Researcher: The target is a DjlA N-terminal domain-containing co-chaperone protein from Methyloceanibacter, possibly just one domain of it: MKASKEEVAGSMGTDADWVLKAMVAVAASDGHLDSREVGLIQQVYEDRTGRKLTADEVARAVDANARGDVLAQFGAASKTLDMETKEEMVRAAYLVLLADDRIAGEERKKLKDISGALQIPEIHFGAILEDLALWLAKIKG

The starting binder is this nanobody: QLQLVESGGGLVQAGGSMRLSCAASRNLFLYLVGWHRQAPGKQRELVAKIFLNFINYADSVKGRFTISRDNTKNTVYLQMNSLKVEDTAVYYCAAIKFFSGREYWGQGTQVTVSS

Computed backbone of the complex, before any changes:
């Protein structure tokens, strides 16, 4: 059995799974998501992959997040993830926080903690946040 | 590539109502979608926009127009009530992809409000 192209599909799914984990980490800090948050996560995943993520798959990600040390997992993965994927993780997590309209000291700290675990340099993280603030201004202005 | 097609325009009496549709070739959930209009001899202006739960209107249409989204149909709507002659314009749908900023525009639909 020759499966040369299956390897490529698996690689894309692996990167998208890290984006899913980042969204769940900020959305489900207490182990719960409402249906709006599930829908948002599904739409972000579908936009990246073209594949529909089921509600059961989101639920499994929530369970896995509650049972594991997600920041340690990000730290372990930081050596193999490219910067583009790390940026997508931060942007997707920010989008979840933005859609929640939740305030920010503690929630913004979660984003900084994720960025730190991914070993994104502080200057680079600041640039990502600046670009997101410009987008937010476009939405609200 | 994203394709946008507006429909629903036409002739309506002042005080009347009309609903415009912007049908997209893909899901618009992660796009900033706006309705713009351009009357003859005037600059194009934003009328309403929607991204996630954020919605904004131009002052001239607040309380009369409502933007909404149906993700199952990849469609964004503009419900226009209490129409005035000054609402006469070509209405355009535009979408801007989250973060990347790539812009897409429809061809426009004419709305004519008669007195």

How does it sit?

Modeller: Binder Phe51, Leu52, Phe54, Phe98 and Phe99 cover a largely hydrophobic helical surface that includes target Leu95, Leu98, Leu132, Trp135 and Ile139. Binder Leu32 and Ile96 also meet that tryptophan, while Phe29 and Leu30 lie along the target helix bearing Gln43. Numbering is sequential along each chain, not by an antibody scheme. Every structure, gain, loss and tie here is a computed estimate rather than a measurement.

Researcher: What does Phe51Glu in the binder do?

Modeller: It is predicted to destabilize the complex greatly. The ring lay against target Leu95, Trp135 and Ile139, and with glutamate no reliable pose emerges. Burying a charge among those hydrophobic groups is probably costly.

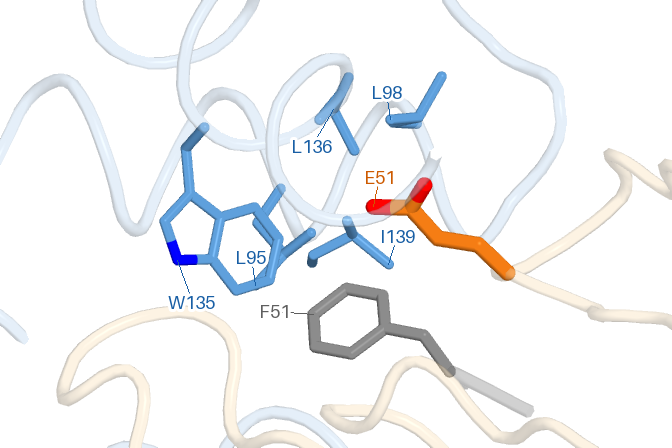
Phe51Glu near target Leu95, Trp135 and Ile139, with the old side chain gray, the new one orange and target residues blue. Throughout, dashed lines are the polar contacts of just the one model drawn; the discussion ignores those that don't recur across predictions.

Researcher: And Phe51Leu+Phe98Pro?

Modeller: This design underperforms badly in silico and cannot be placed with confidence. Both rings touched target Leu95 and Trp135. Leucine offers less surface and proline may distort CDR3, but their effects cannot be separated.

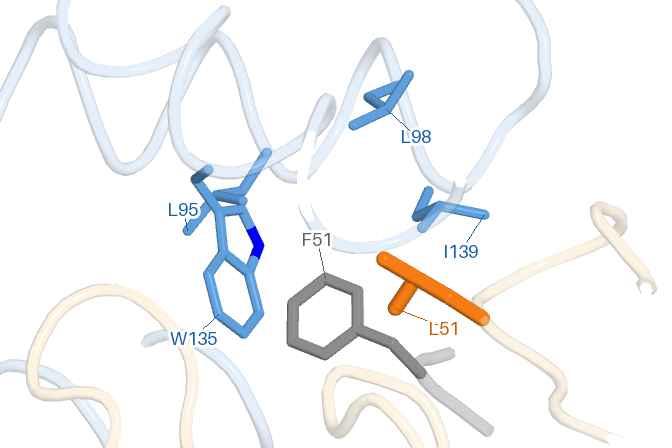
Phe51Leu beside target Leu95, Leu98, Trp135 and Ile139.

Researcher: What about Leu52Gly+Asn53Phe in CDR2?

Modeller: The pair is computed to be strongly unfavorable. Phenylalanine rests on target Arg36 and Ala99, which asparagine only grazed, but glycine gives up leucine's contacts with target Leu95 and Ala99. It may also loosen the loop.

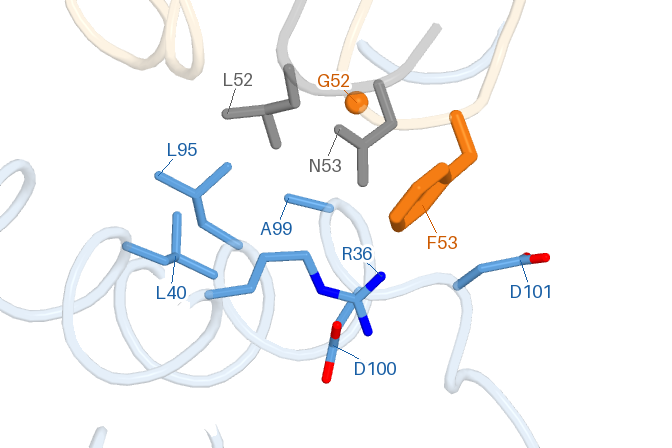
Leu52Gly+Asn53Phe near target Arg36, Leu95 and Ala99.

Researcher: How does Asn27Lys+Phe29Tyr fare?

Modeller: It outperforms the start in silico and becomes the current lead. In CDR1, tyrosine keeps the ring's contacts with target Leu40 and Gln43, while lysine, like asparagine, only skims the surface. Elsewhere, binder Asn56 gains a hydrogen bond to the target Lys140 backbone, and binder Phe99 trades target Asp131 for Val44 and Ala92. That reseating may explain the gain.

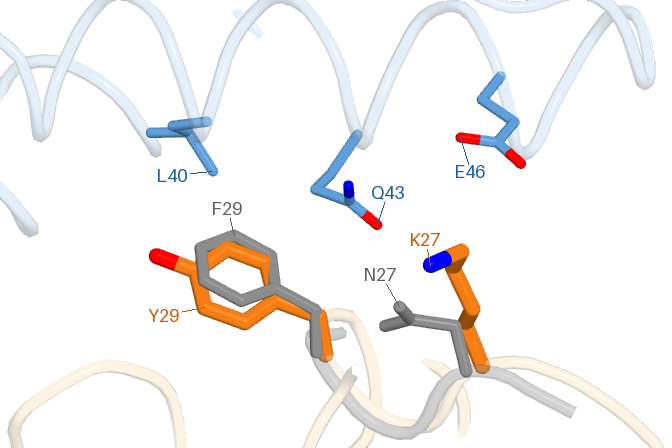
Asn27Lys+Phe29Tyr beside target Leu40, Gln43 and Glu46.

Researcher: On that lead, what does Arg26Asn+Phe54Met do?

Modeller: It is predicted to destabilize the complex substantially. Position 26 loses a faint contact with target Asp47. Methionine keeps target Leu98 and Ile139 but exchanges Lys140 for Leu136. A flat ring may fit better there, though neither change is isolated.

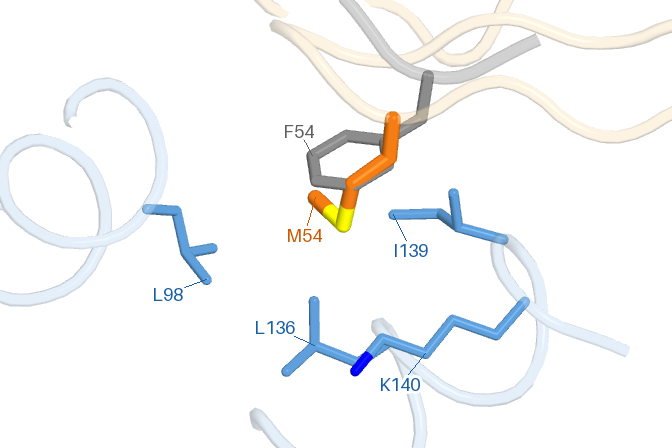
Phe54Met among target Leu98, Leu136, Ile139 and Lys140.

Researcher: And Leu32Tyr+Ile96Phe?

Modeller: That is computed to be highly unfavorable, with no dependable pose. Both original residues lay against target Trp135, and the leucine also reached Lys138 and Ile139. Two bulkier rings may overcrowd that spot.

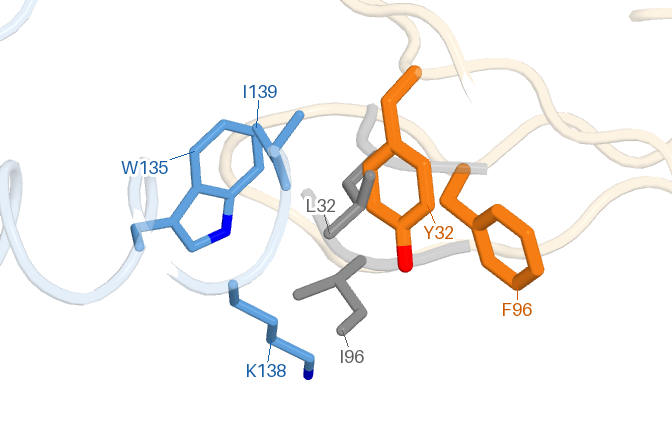
Leu32Tyr+Ile96Phe around target Trp135, Lys138 and Ile139.

Researcher: What happens with Asn53Gln+Lys97Asp?

Modeller: The pair is predicted to stabilize the complex, and both changes join the current lead. Where asparagine hardly reached the target, the longer glutamine hydrogen-bonds to target Asp101 and the Leu98 backbone. Aspartate forfeits lysine's salt bridge to target Asp47 and merely brushes Trp135. The new bonds are a plausible cause, but either change could contribute.

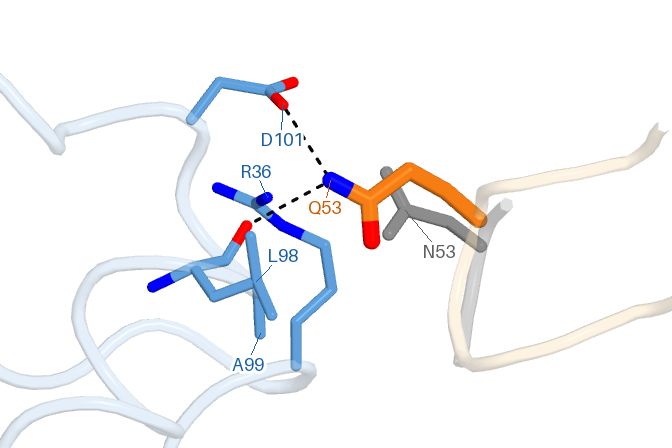
Asn53Gln near target Leu98, Ala99 and Asp101.

Researcher: What about Leu52Val alone?

Modeller: It underperforms the current lead in silico. Leucine sat against target Leu98 and Ala99, whereas the shorter valine only grazes Leu95 and Ala99. Binder Gln53 also loses its bond to the target backbone, suggesting that leucine helps position its neighbor.

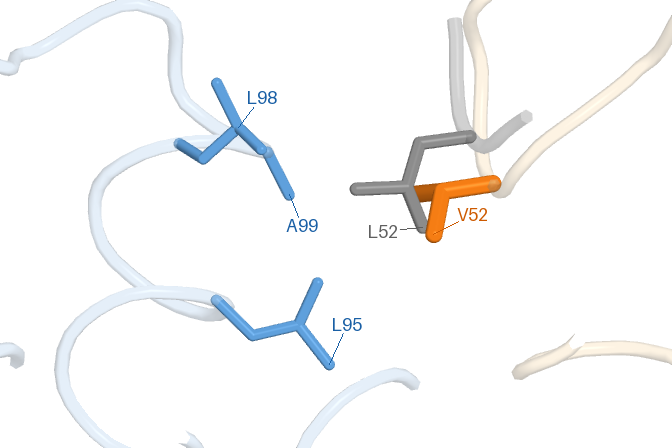
Leu52Val beside target Leu95, Leu98 and Ala99.

Researcher: And Lys49Leu+Phe99Tyr?

Modeller: Together they are computed to be very unfavorable. Leucine cannot make lysine's hydrogen bond to the target Lys138 backbone. Tyrosine keeps target Arg91 but leaves Val44, Ala92 and Leu95 for Glu88, perhaps because its hydroxyl prefers polar surroundings. Either loss could matter.

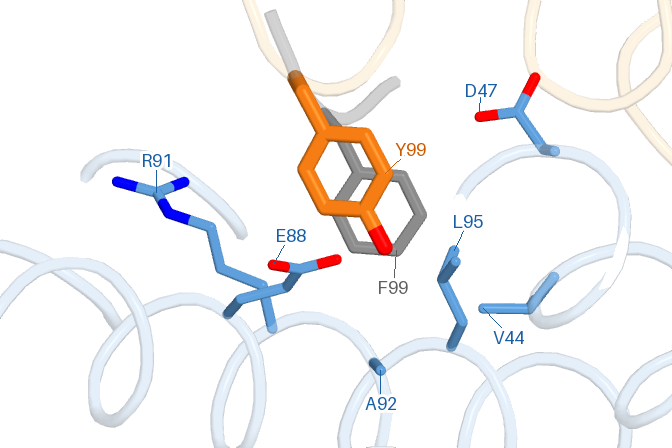
Phe99Tyr among target Val44, Glu88, Arg91, Ala92 and Leu95.

Researcher: How does Tyr29Ile+Gln53Lys compare?

Modeller: It is computed to be about neutral, so the current lead stays. Isoleucine retains target Gln43 but not Leu40, and lysine replaces glutamine's hydrogen bonds with a salt bridge to target Asp101. Both may be tolerated, or one may offset the other.

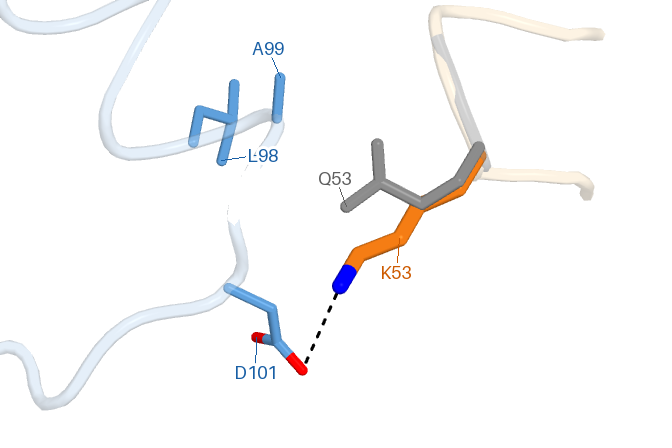
Gln53Lys near target Leu98, Ala99 and Asp101.

Researcher: What about Tyr29Ser+Asp97Ile?

Modeller: In silico, it underperforms by a wide margin. Serine only skims target Leu40 and Gln43, where tyrosine lay snugly, and isoleucine makes little contact, much like aspartate. Binder Phe98 also loses target Arg91 and Leu132, so the cost may involve both CDR1 and CDR3.

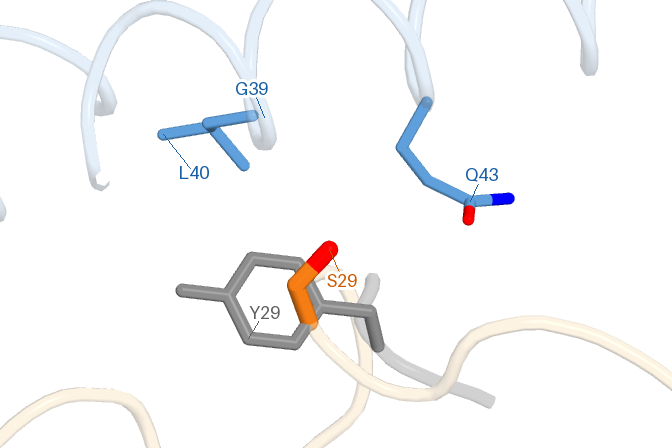
Tyr29Ser beside target Gly39, Leu40 and Gln43.

Researcher: And Lys27Asn?

Modeller: This return to the starting residue is computed to be favorable and enters the current lead. Lysine just brushed target Glu46, while asparagine rests against target Gln43 and hydrogen-bonds to it. Binder Leu30 also gains that glutamine, and binder Phe99 gains target Arg48. This suggests that Phe29Tyr drove the earlier paired gain, although the background has since changed.

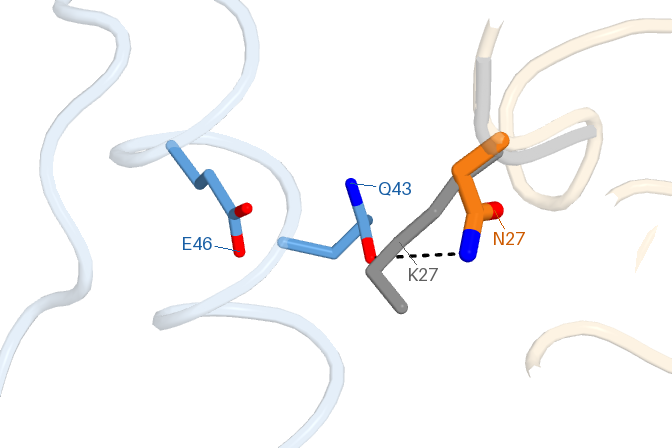
Lys27Asn near target Gln43 and Glu46.

Researcher: What does Lys49Gly do?

Modeller: It is predicted to destabilize the complex. Glycine has no side chain to bond with the target Lys138 backbone, and a new contact between binder Asn56 and target Gly141 apparently does not compensate.

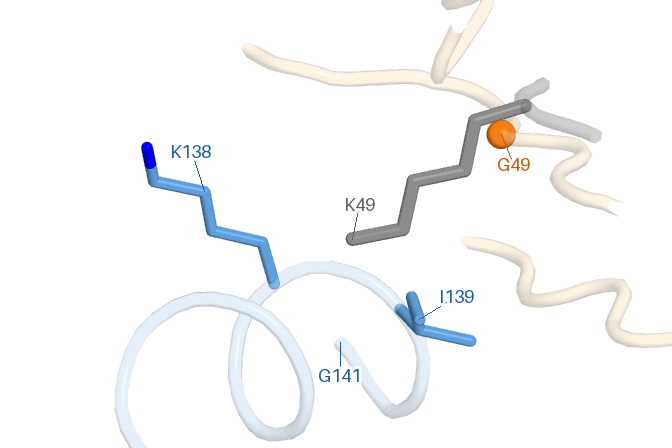
Lys49Gly beside target Lys138, Ile139 and Gly141.

Researcher: How does Phe98Val fare in CDR3?

Modeller: It underperforms severely in silico. The ring spanned target Arg91, Tyr94, Leu95, Leu132 and Trp135. Valine keeps only Leu95 and Trp135, probably being too short for the rest, and binder Phe99 loses target Val44.

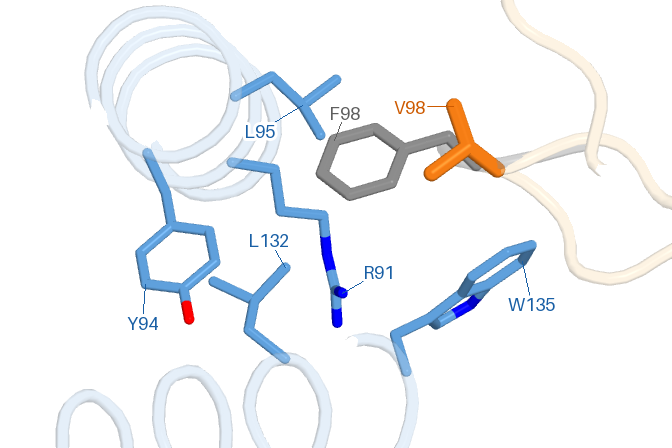
Phe98Val among target Arg91, Tyr94, Leu95, Leu132 and Trp135.

Researcher: And Phe98Met?

Modeller: Methionine is computed to be strongly unfavorable too. It reaches target Tyr94, Leu95 and Trp135 but misses Arg91 and Leu132, and binder Phe99 again loses target Val44. A long, flexible chain seems a poor substitute for the ring.

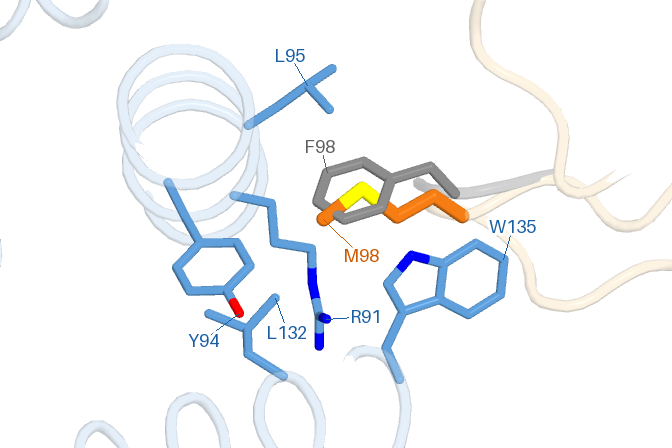
Phe98Met with target Arg91, Tyr94, Leu95, Leu132 and Trp135.

Researcher: What about Phe98Leu?

Modeller: It is predicted to destabilize the complex greatly. Leucine holds only target Leu95 and Trp135, while binder Leu32 and Phe99 lose target Ile139 and Val44, respectively. Hydrophobicity alone appears insufficient here without phenylalanine's broad, flat shape.

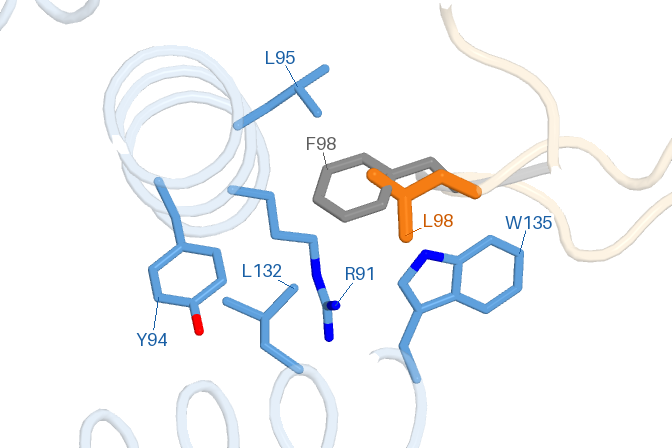
Phe98Leu near target Arg91, Tyr94, Leu95, Leu132 and Trp135.

Researcher: And Leu30Tyr+Phe98Val?

Modeller: The design underperforms heavily in silico, and its placement is uncertain. Leucine had lain against target Gln43 and Val44, where tyrosine might be too bulky. Phe98Val is already very costly alone, however, so the tyrosine's own effect is unclear.

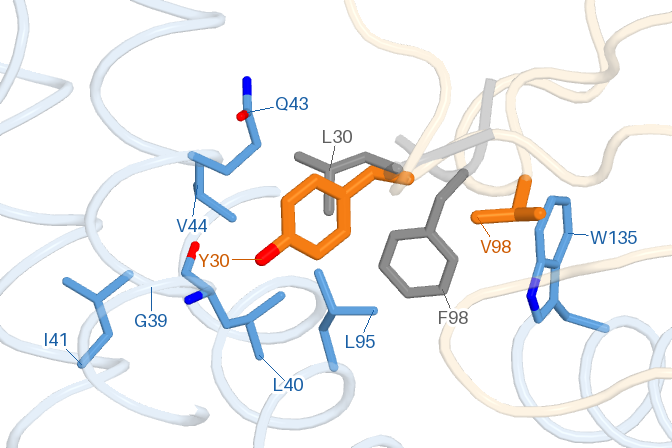
Leu30Tyr+Phe98Val laid onto the earlier design's pose, near target Gln43, Val44, Leu95 and Trp135.

Researcher: What happens with Asp97Lys+Arg102Thr?

Modeller: It is computed to be highly unfavorable. Lysine only grazes target Asp47 and Trp135, without recovering its original salt bridge, and position 102 makes no lasting contact either way. Binder Leu32, Phe98 and Phe99 lose target Ile139, Arg91 and Val44, respectively. Contacts at the changed positions do not explain the result, but CDR3 may have shifted.

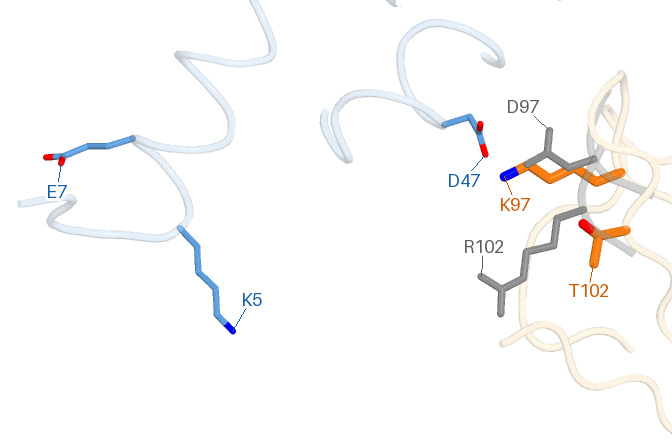
Asp97Lys+Arg102Thr with target Lys5, Glu7 and Asp47.

Researcher: Which design is best overall?

Modeller: The one carrying Phe29Tyr+Asn53Gln+Lys97Asp, with binder Asn27 restored. It far outperforms the start in silico and has a confidently predicted interface: QLQLVESGGGLVQAGGSMRLSCAASRNLYLYLVGWHRQAPGKQRELVAKIFLQFINYADSVKGRFTISRDNTKNTVYLQMNSLKVEDTAVYYCAAIDFFSGREYWGQGTQVTVSS

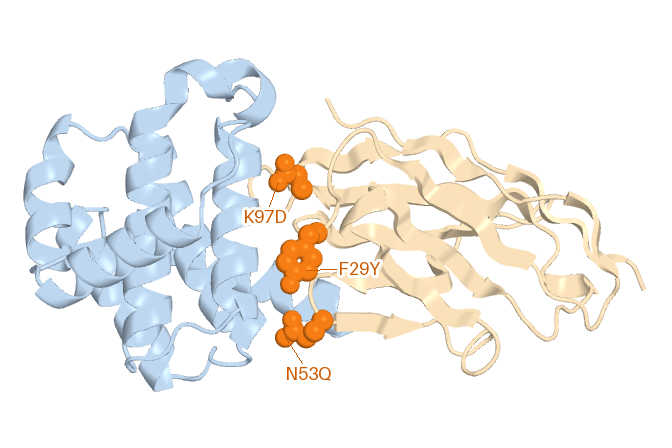
The whole final complex, with the target pale blue, the binder pale orange and side chains that differ from the start as orange spheres.

Researcher: So what does this target want from a binder?

Modeller: The predictions favor a hydrophobic core over target Leu95, Leu98, Trp135 and Ile139. Phenylalanine at binder position 98 has the clearest support. Binder Phe51, Phe54 and Phe99 complete the core with Leu32 and Ile96, though that evidence comes mostly from paired changes. At 52, leucine is preferred to shorter residues.

Around the core, they favor hydrogen bonds from binder Lys49 to the target Lys138 backbone and from binder Asn27 to target Gln43. Less certainly, they favor a long polar residue at 53 facing target Asp101, tyrosine at 29 against target Leu40 and Gln43, and aspartate at 97. They argue against a buried charge at 51, nonaromatic replacements at 98, trimming 49 or 52, and enlarging 32 and 96 together.